# Minibinder mutations against an Ornithinimicrobium glyoxalase

The target is a glyoxalase from Ornithinimicrobium: MVTVDCEDPHELAGFWQRAMGAETAHESEDFVVLTGEPRLAFQRVEQPSAGKNRLHLDLAGTDRTTEVARLVELGAEVVRNHDVDGFAWTVMRDPAGNEFCVADAED

The starting binder is: RLHLMARFEIDGKKYYVFFNPSETREEARKKIEKVEKKGLVPNGWYVFPDRFEGKFIIVGKADEDTEENVSAYLKIERALR

Folding the sequences together gives this model.
Amino acid sequence: MVTVDCEDPHELAGFWQRAMGAETAHESEDFVVLTGEPRLAFQRVEQPSAGKNRLHLDLAGTDRTTEVARLVELGAEVVRNHDVDGFAWTVMRDPAGNEFCVADAED
Amino acid sequence: RLHLMARFEIDGKKYYVFFNPSETREEARKKIEKVEKKGLVPNGWYVFPDRFEGKFIIVGKADEDTEENVSAYLKIERALR
């Protein structure tokens, strides 16, 4: 299970649930777990990402342009695009400000 | 359908995690050999099976999170599917 520290676990889990097509496995006031392999969990903390250890989630497996548009509709923001040797990915930000990448399934 | 991956920085070291579970360490190692034979693993990476939730996943370790290393990480994930 991968655990993400955040200020609002319900809002953030709601975004990732729709982004991944997951369901809620467990829910409490301060902790939400989504179904999947791996399972994603979201834990309430007052000051997330204050330490030197960092987590960066990434998505791949479908048409990048279509998925980026869908994720914007769900509340993500586009940060920047990259292309290295014809392989492209888009850096996005989830509603809590965490950066993640979406990559092409092909090439 | 989207495949979830993750990158971790722990004490300045970069870890690239491929959530491609295998039932045994040997199965995971065979997948690693496949991507190594395709020349997909950059010089300076160490790629190994690691225990995760009763199964084995694939982890790559590198010194930096460069665009070239991110590209390699994404190409390896594609090859594991």
């Amino acid at each position: 299970m991968v655990t993400v520290d955040c200020e609002d676990p319900h809002e953030l889990a709601g975004f990732w649930q729709r982004a991944m097509g997951a369901e809620t496995a467990h829910e409490s006031e301060d902790f939400v777990v989504l179904t999947g392999e791996p399972r994603l969990a979201f834990q309430r903390v007052e000051q997330p990402s204050a330490g030197k250890n960092r987590l960066h989630l990434d998505l791949a497996g479908t048409d990048r342009t279509t998925e980026v548009a869908r994720l914007v509709e769900l509340g993500a923001e586009v940060v920047r695009n990259h292309d290295v040797d014809g392989f492209a990915w888009t850096v996005m930000r989830d509603p809590a400000g965490n950066e993640f990448c979406v990559a092409d399934a092909e090439d | 359908r989207l495949h979830l991956m993750a990158r971790f920085e722990i004490d300045g070291k970069k870890y690239y995690v491929f959530f491609n579970p295998s039932e045994t360490r040997e199965e995971a190692r065979k997948k690693i050999e496949k991507v190594e034979k395709k020349g997909l693993v950059p010089n300076g990476w160490y790629v190994f099976p690691d225990r995760f939730e009763g199964k084995f996943i694939i982890v790559g370790k590198a010194d930096e999170d460069t665009e070239e290393n991110v590209s390699a990480y994404l190409k390896i994930e594609r090859a594991l599917r």

All structures and binding effects described here are computed predictions, not measurements.

## Round 1: Glu9→Phe

Glu9→Phe, in the binder's first strand, scores above the starting design and becomes the template, the design on which further mutations are made. Either residue forms a backbone hydrogen bond with target Arg54, and elsewhere binder Ser71 loses touch with target Trp89. These contacts do not explain the gain.

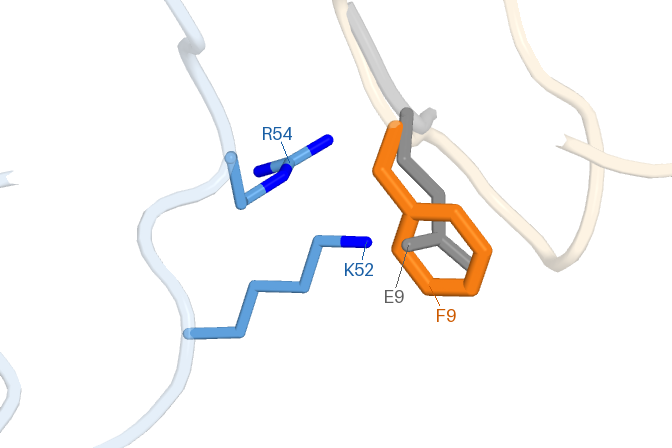
Glu9→Phe near target Lys52 and Arg54, with the old side chain in gray, the new one in orange and target residues in blue. Throughout, dashed lines are the polar contacts of just the one model drawn; the text counts only contacts that most of the models share.

## Round 2: Glu53→Asp

The loop mutation Glu53→Asp scores below the template and is dropped. Glutamate hydrogen-bonds to the backbone of target Met1 and forms a salt bridge with target Arg39. Aspartate has the same charge but makes no lasting contact, probably because it is one carbon shorter. Binder Asp50 picks up the bond to Met1, but other contacts lapse, including that of binder Phe52 with target Pro38.

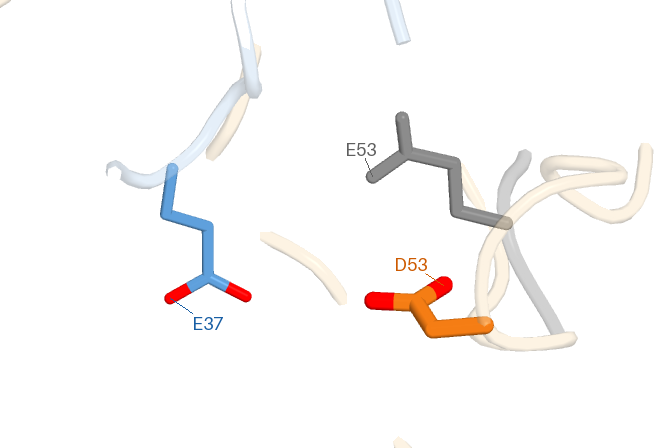
Glu53→Asp near target Glu37, with the old binder overlaid on the new pose.

## Round 3: Arg7→Val

With Arg7→Val in the first strand, the design scores far below the template, so arginine stays. It pairs backbone to backbone with target His56, also rests against and hydrogen-bonds to that histidine, and forms a salt bridge with target Asp58. The valine variant cannot be placed reliably on the target. A short, nonpolar side chain presumably cannot serve these polar partners.

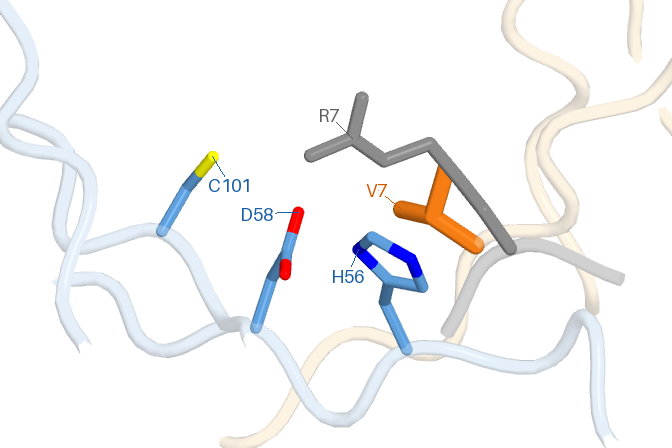
Arg7→Val with target His56, Asp58 and Cys101.

## Round 4: Leu74→Phe

Leu74→Phe, in the binder's second helix, scores above the template and is carried forward. Leucine touches target Trp89 and Ala103. Phenylalanine keeps both and extends to target Asp58, Phe87 and Cys101, while binder Ser71 regains its contact with Trp89. The larger ring likely fills this partly aromatic patch more completely.

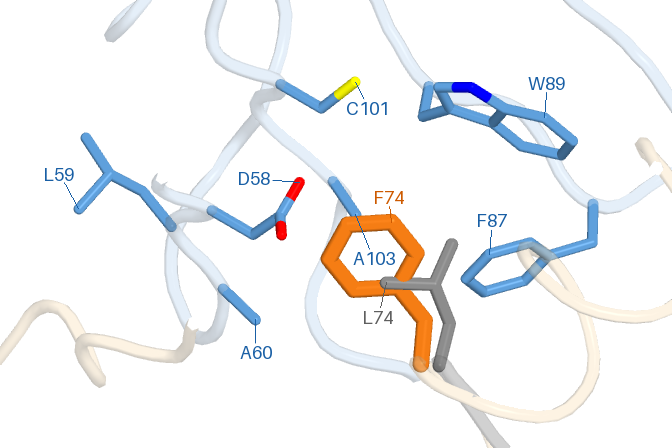
Leu74→Phe among target Asp58, Phe87, Trp89, Cys101 and Ala103.

## Round 5: Arg7→Leu

Arg7→Leu scores far below the template and is discarded. Leucine still leans on target His56, but the salt bridge to target Asp58 and the hydrogen bonds to His56 are gone, including the one between backbones. Hydrophobic bulk appears to be a poor substitute for polar bonding here.

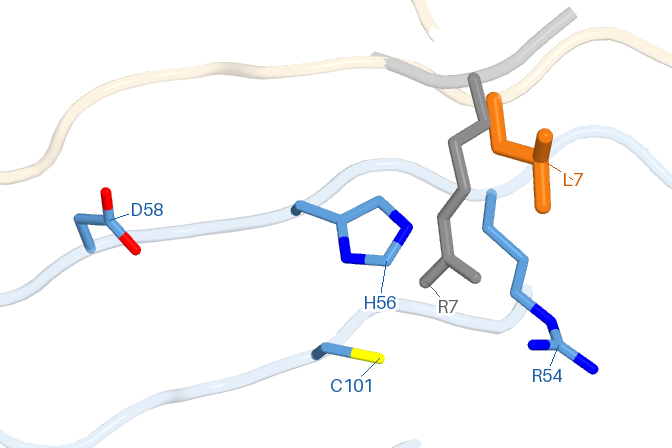
Arg7→Leu with target Arg54, His56, Asp58 and Cys101.

## Round 6: Arg7→Gln

Arg7→Gln scores about level with the template, which keeps its arginine. Glutamine preserves the backbone pairing with target His56 and replaces the salt bridge to target Asp58 with a hydrogen bond. Set beside valine and leucine, this suggests that position 7 needs a hydrogen-bond donor that reaches Asp58, and that a positive charge is optional.

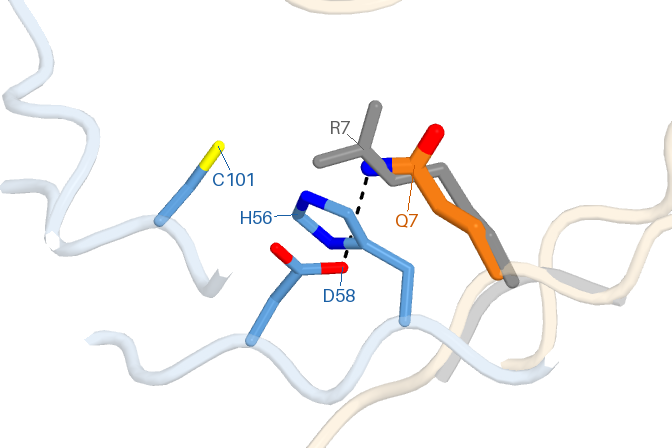
Arg7→Gln with target His56, Asp58 and Cys101.

## Round 7: His3→Arg

His3→Arg, early in the first strand, scores much the same as the template and is not adopted. Both residues bond to target Ala60 backbone to backbone. Arginine also lies against that alanine, to no evident benefit, so the main chain seems to do the work here.

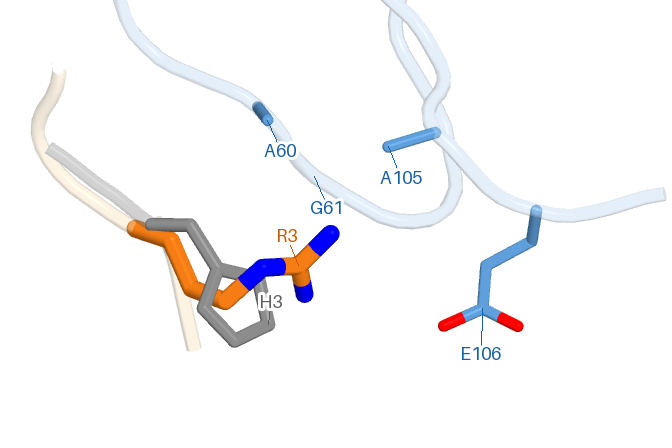
His3→Arg near target Ala60, Gly61, Ala105 and Glu106.

## Round 8: Phe74→Asp

The Phe74→Asp variant scores far below the template, and phenylalanine remains. The ring sits against target Asp58, Phe87, Trp89, Cys101 and Ala103, whereas aspartate yields no dependable model of the complex. It plausibly pays twice, giving up the packing and bringing a negative charge into a mostly nonpolar patch beside Asp58.

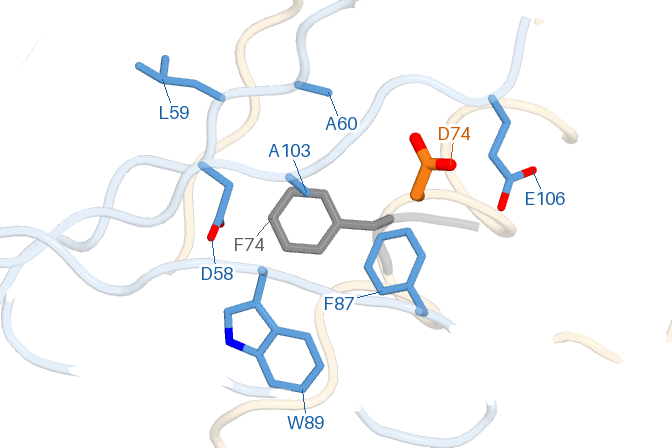
Phe74→Asp among target Asp58, Phe87, Trp89 and Ala103.

## Round 9: Phe19→Ile

Phe19→Ile, in a binder loop, scores below the template and is set aside. Phenylalanine spans target Val2 and Pro38, but isoleucine reaches only Pro38, and binder Phe52 loses its own contact with that proline. Both side chains are hydrophobic, so size and shape probably make the difference.

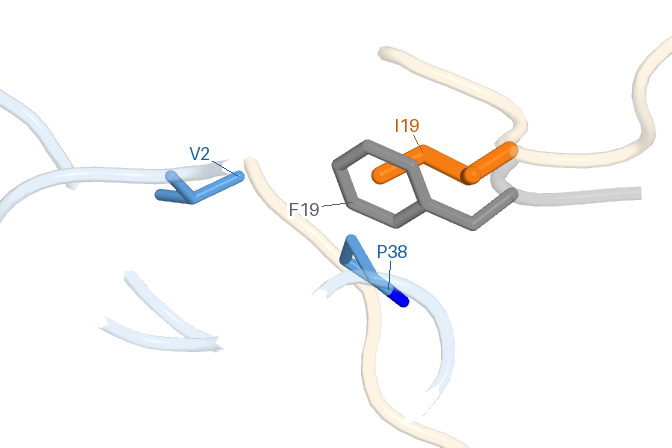
Phe19→Ile beside target Val2 and Pro38.

## Round 10: Phe9→Gln

Phe9→Gln scores on a par with the template, which retains phenylalanine. The backbone hydrogen bond to target Arg54 is unchanged. Since a neutral polar residue does as well as an aromatic one, the gain in round 1 may owe more to removing glutamate's charge than to adding a ring.

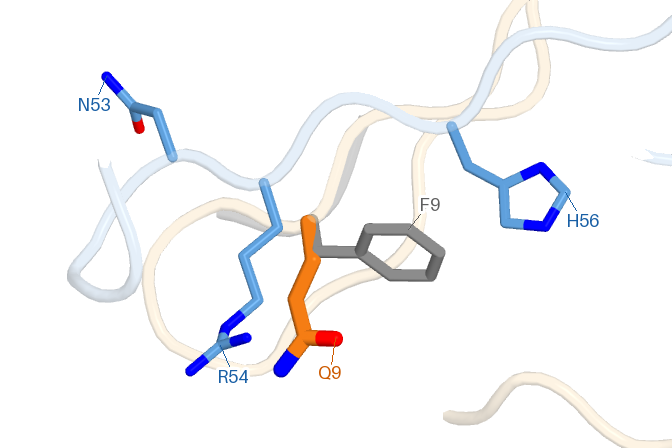
Phe9→Gln near target Asn53, Arg54 and His56.

## Round 11: Ala6→Lys

With Ala6→Lys in the first strand, the design scores far below the template, so alanine stays. Alanine only grazes the target strand from Leu55 to Asp58. Lysine presses against target Leu55, and binder Leu2 loses contact with target Leu59. A long, charged side chain probably fits badly where the two strands run so close together.

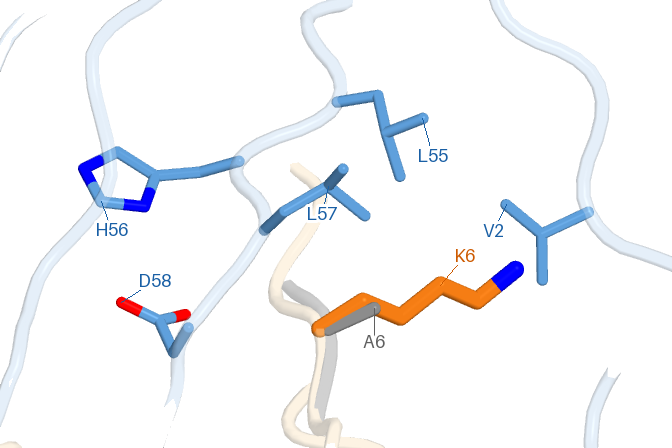
Ala6→Lys with target Val2 and Leu55 through Asp58.

## Round 12: Arg78→Val

Arg78→Val, in the second helix, scores roughly even with the template and is not kept. Arginine lies along target Phe87, Ala105 and Glu106, while valine touches only Ala105. The extra reach apparently contributes little in this template.

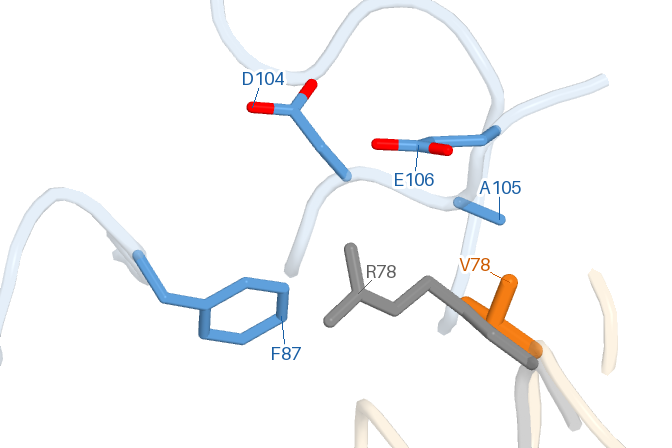
Arg78→Val near target Phe87, Asp104, Ala105 and Glu106.

## Round 13: Ser71→Lys

Ser71→Lys, also in the second helix, scores above the template and joins it. Serine touches target Val84 and Trp89. Lysine keeps Val84, trades Trp89 for target Phe87, hydrogen-bonds to the Val84 backbone and forms a salt bridge with target Asp85. It seems to suit the site because its carbon chain can cover nonpolar surface while its charged tip finds polar partners.

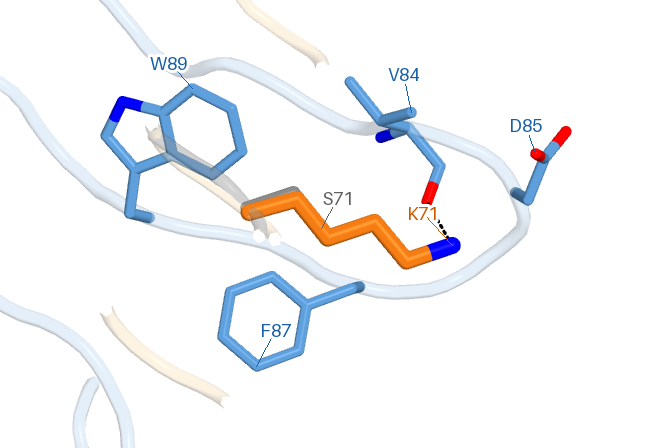
Ser71→Lys with target Val84, Asp85, Phe87 and Trp89.

## Round 14: Glu53→Ala

Glu53→Ala scores far below the template and is rejected. Glutamate's hydrogen bond to the backbone of target Met1 disappears, and alanine makes no stable contact in its place. Binder Phe52 again parts from target Pro38, and binder Arg78 from target Ala105. Together with the aspartate result, this suggests that a long polar side chain anchors the loop and helps seat its neighbor Phe52.

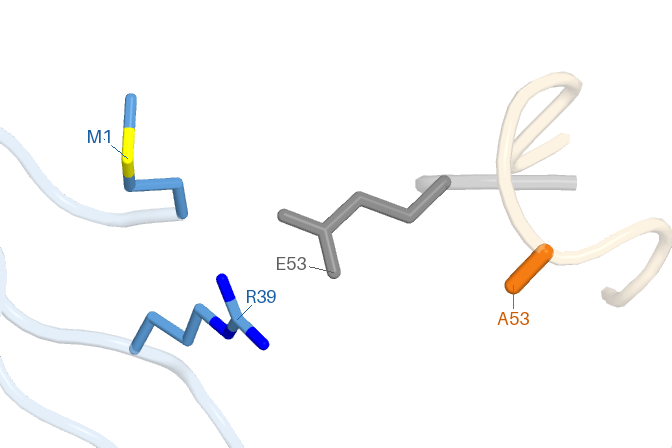
Glu53→Ala near target Met1 and Arg39.

## Round 15: Lys14→Val

In the binder's second strand, Lys14→Val scores above the template and is carried forward. Neither residue is in steady contact with the target, so the interface offers no explanation. Valine generally favors strands and may stabilize the binder's own fold.

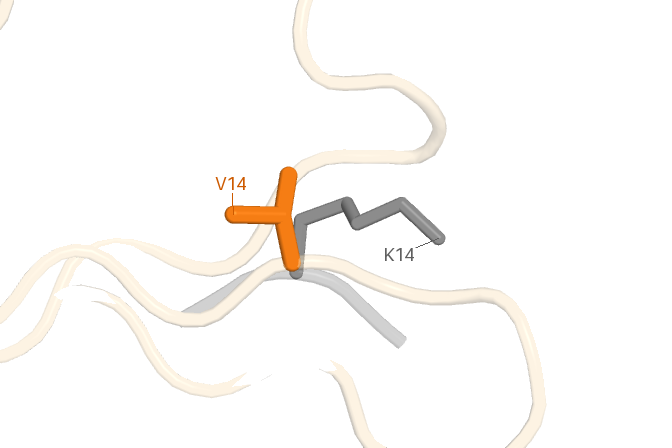
Lys14→Val, with no target residue close enough to draw.

## Round 16: Tyr73→Met

Tyr73→Met, in the second helix, scores above the template and is kept. Tyrosine both touches and hydrogen-bonds to target Asp58, while methionine only touches it. Elsewhere, binder Lys75 gains a salt bridge with target Asp107, binder Arg78 bonds to the backbone of target Ala105, and binder His3 settles against target Ala60. In exchange, binder Phe74 loses target Cys101 and Arg78 loses target Phe87. The flexible methionine may let the helix sit more favorably, though no single contact clearly accounts for the gain.

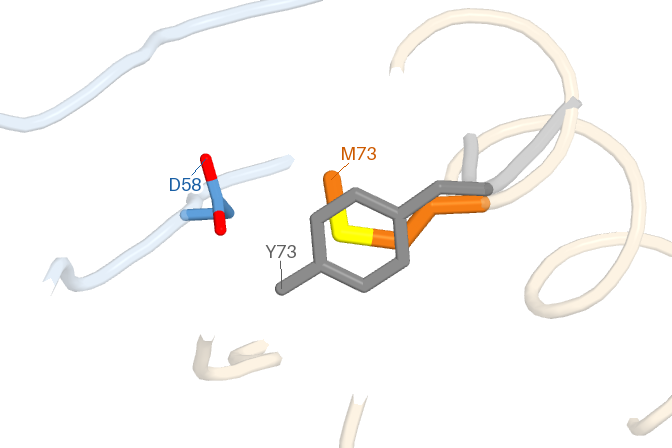
Tyr73→Met beside target Asp58.

## Glu9→Phe + Lys14→Val + Ser71→Lys + Tyr73→Met + Leu74→Phe

The best design carries these five mutations. It scores far above the starting binder, and its interface is predicted with confidence.

Its sequence is: RLHLMARFFIDGKVYYVFFNPSETREEARKKIEKVEKKGLVPNGWYVFPDRFEGKFIIVGKADEDTEENVKAMFKIERALR

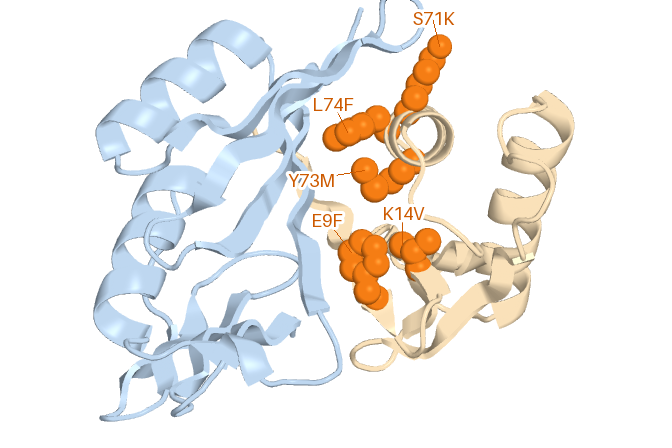
The whole final complex, with the target in pale blue, the binder in pale orange and the mutated side chains as orange spheres.

## What this target wants from a binder

The predictions favor a binder strand that pairs with the target's strand from Arg54 to Ala60, through backbone hydrogen bonds at binder positions 3, 5, 7 and 9. Position 7 does best with a long donor that reaches target Asp58, either arginine or glutamine, and position 6 with a small residue such as alanine. Position 3 accepts histidine or arginine, and position 9 prefers uncharged phenylalanine or glutamine to glutamate.

On the binder's second helix, the models favor phenylalanine at 74 against target Phe87, Trp89 and Ala103, lysine at 71 beside target Val84, and methionine at 73 against target Asp58. The salt bridge from binder Lys71 to target Asp85 is absent from the final model, so its packing and its bond to the target backbone look like the more durable features. Position 78 tolerates valine in the template where it is tried.

Around target Met1, Val2 and Pro38, predicted binding is best with phenylalanine at binder position 19 and glutamate at 53. Away from the interface, valine is preferred to lysine at 14.

The predictions argue against nonpolar side chains at binder position 7, a long charged one at 6, an acid at 74, and smaller residues at 19 or 53.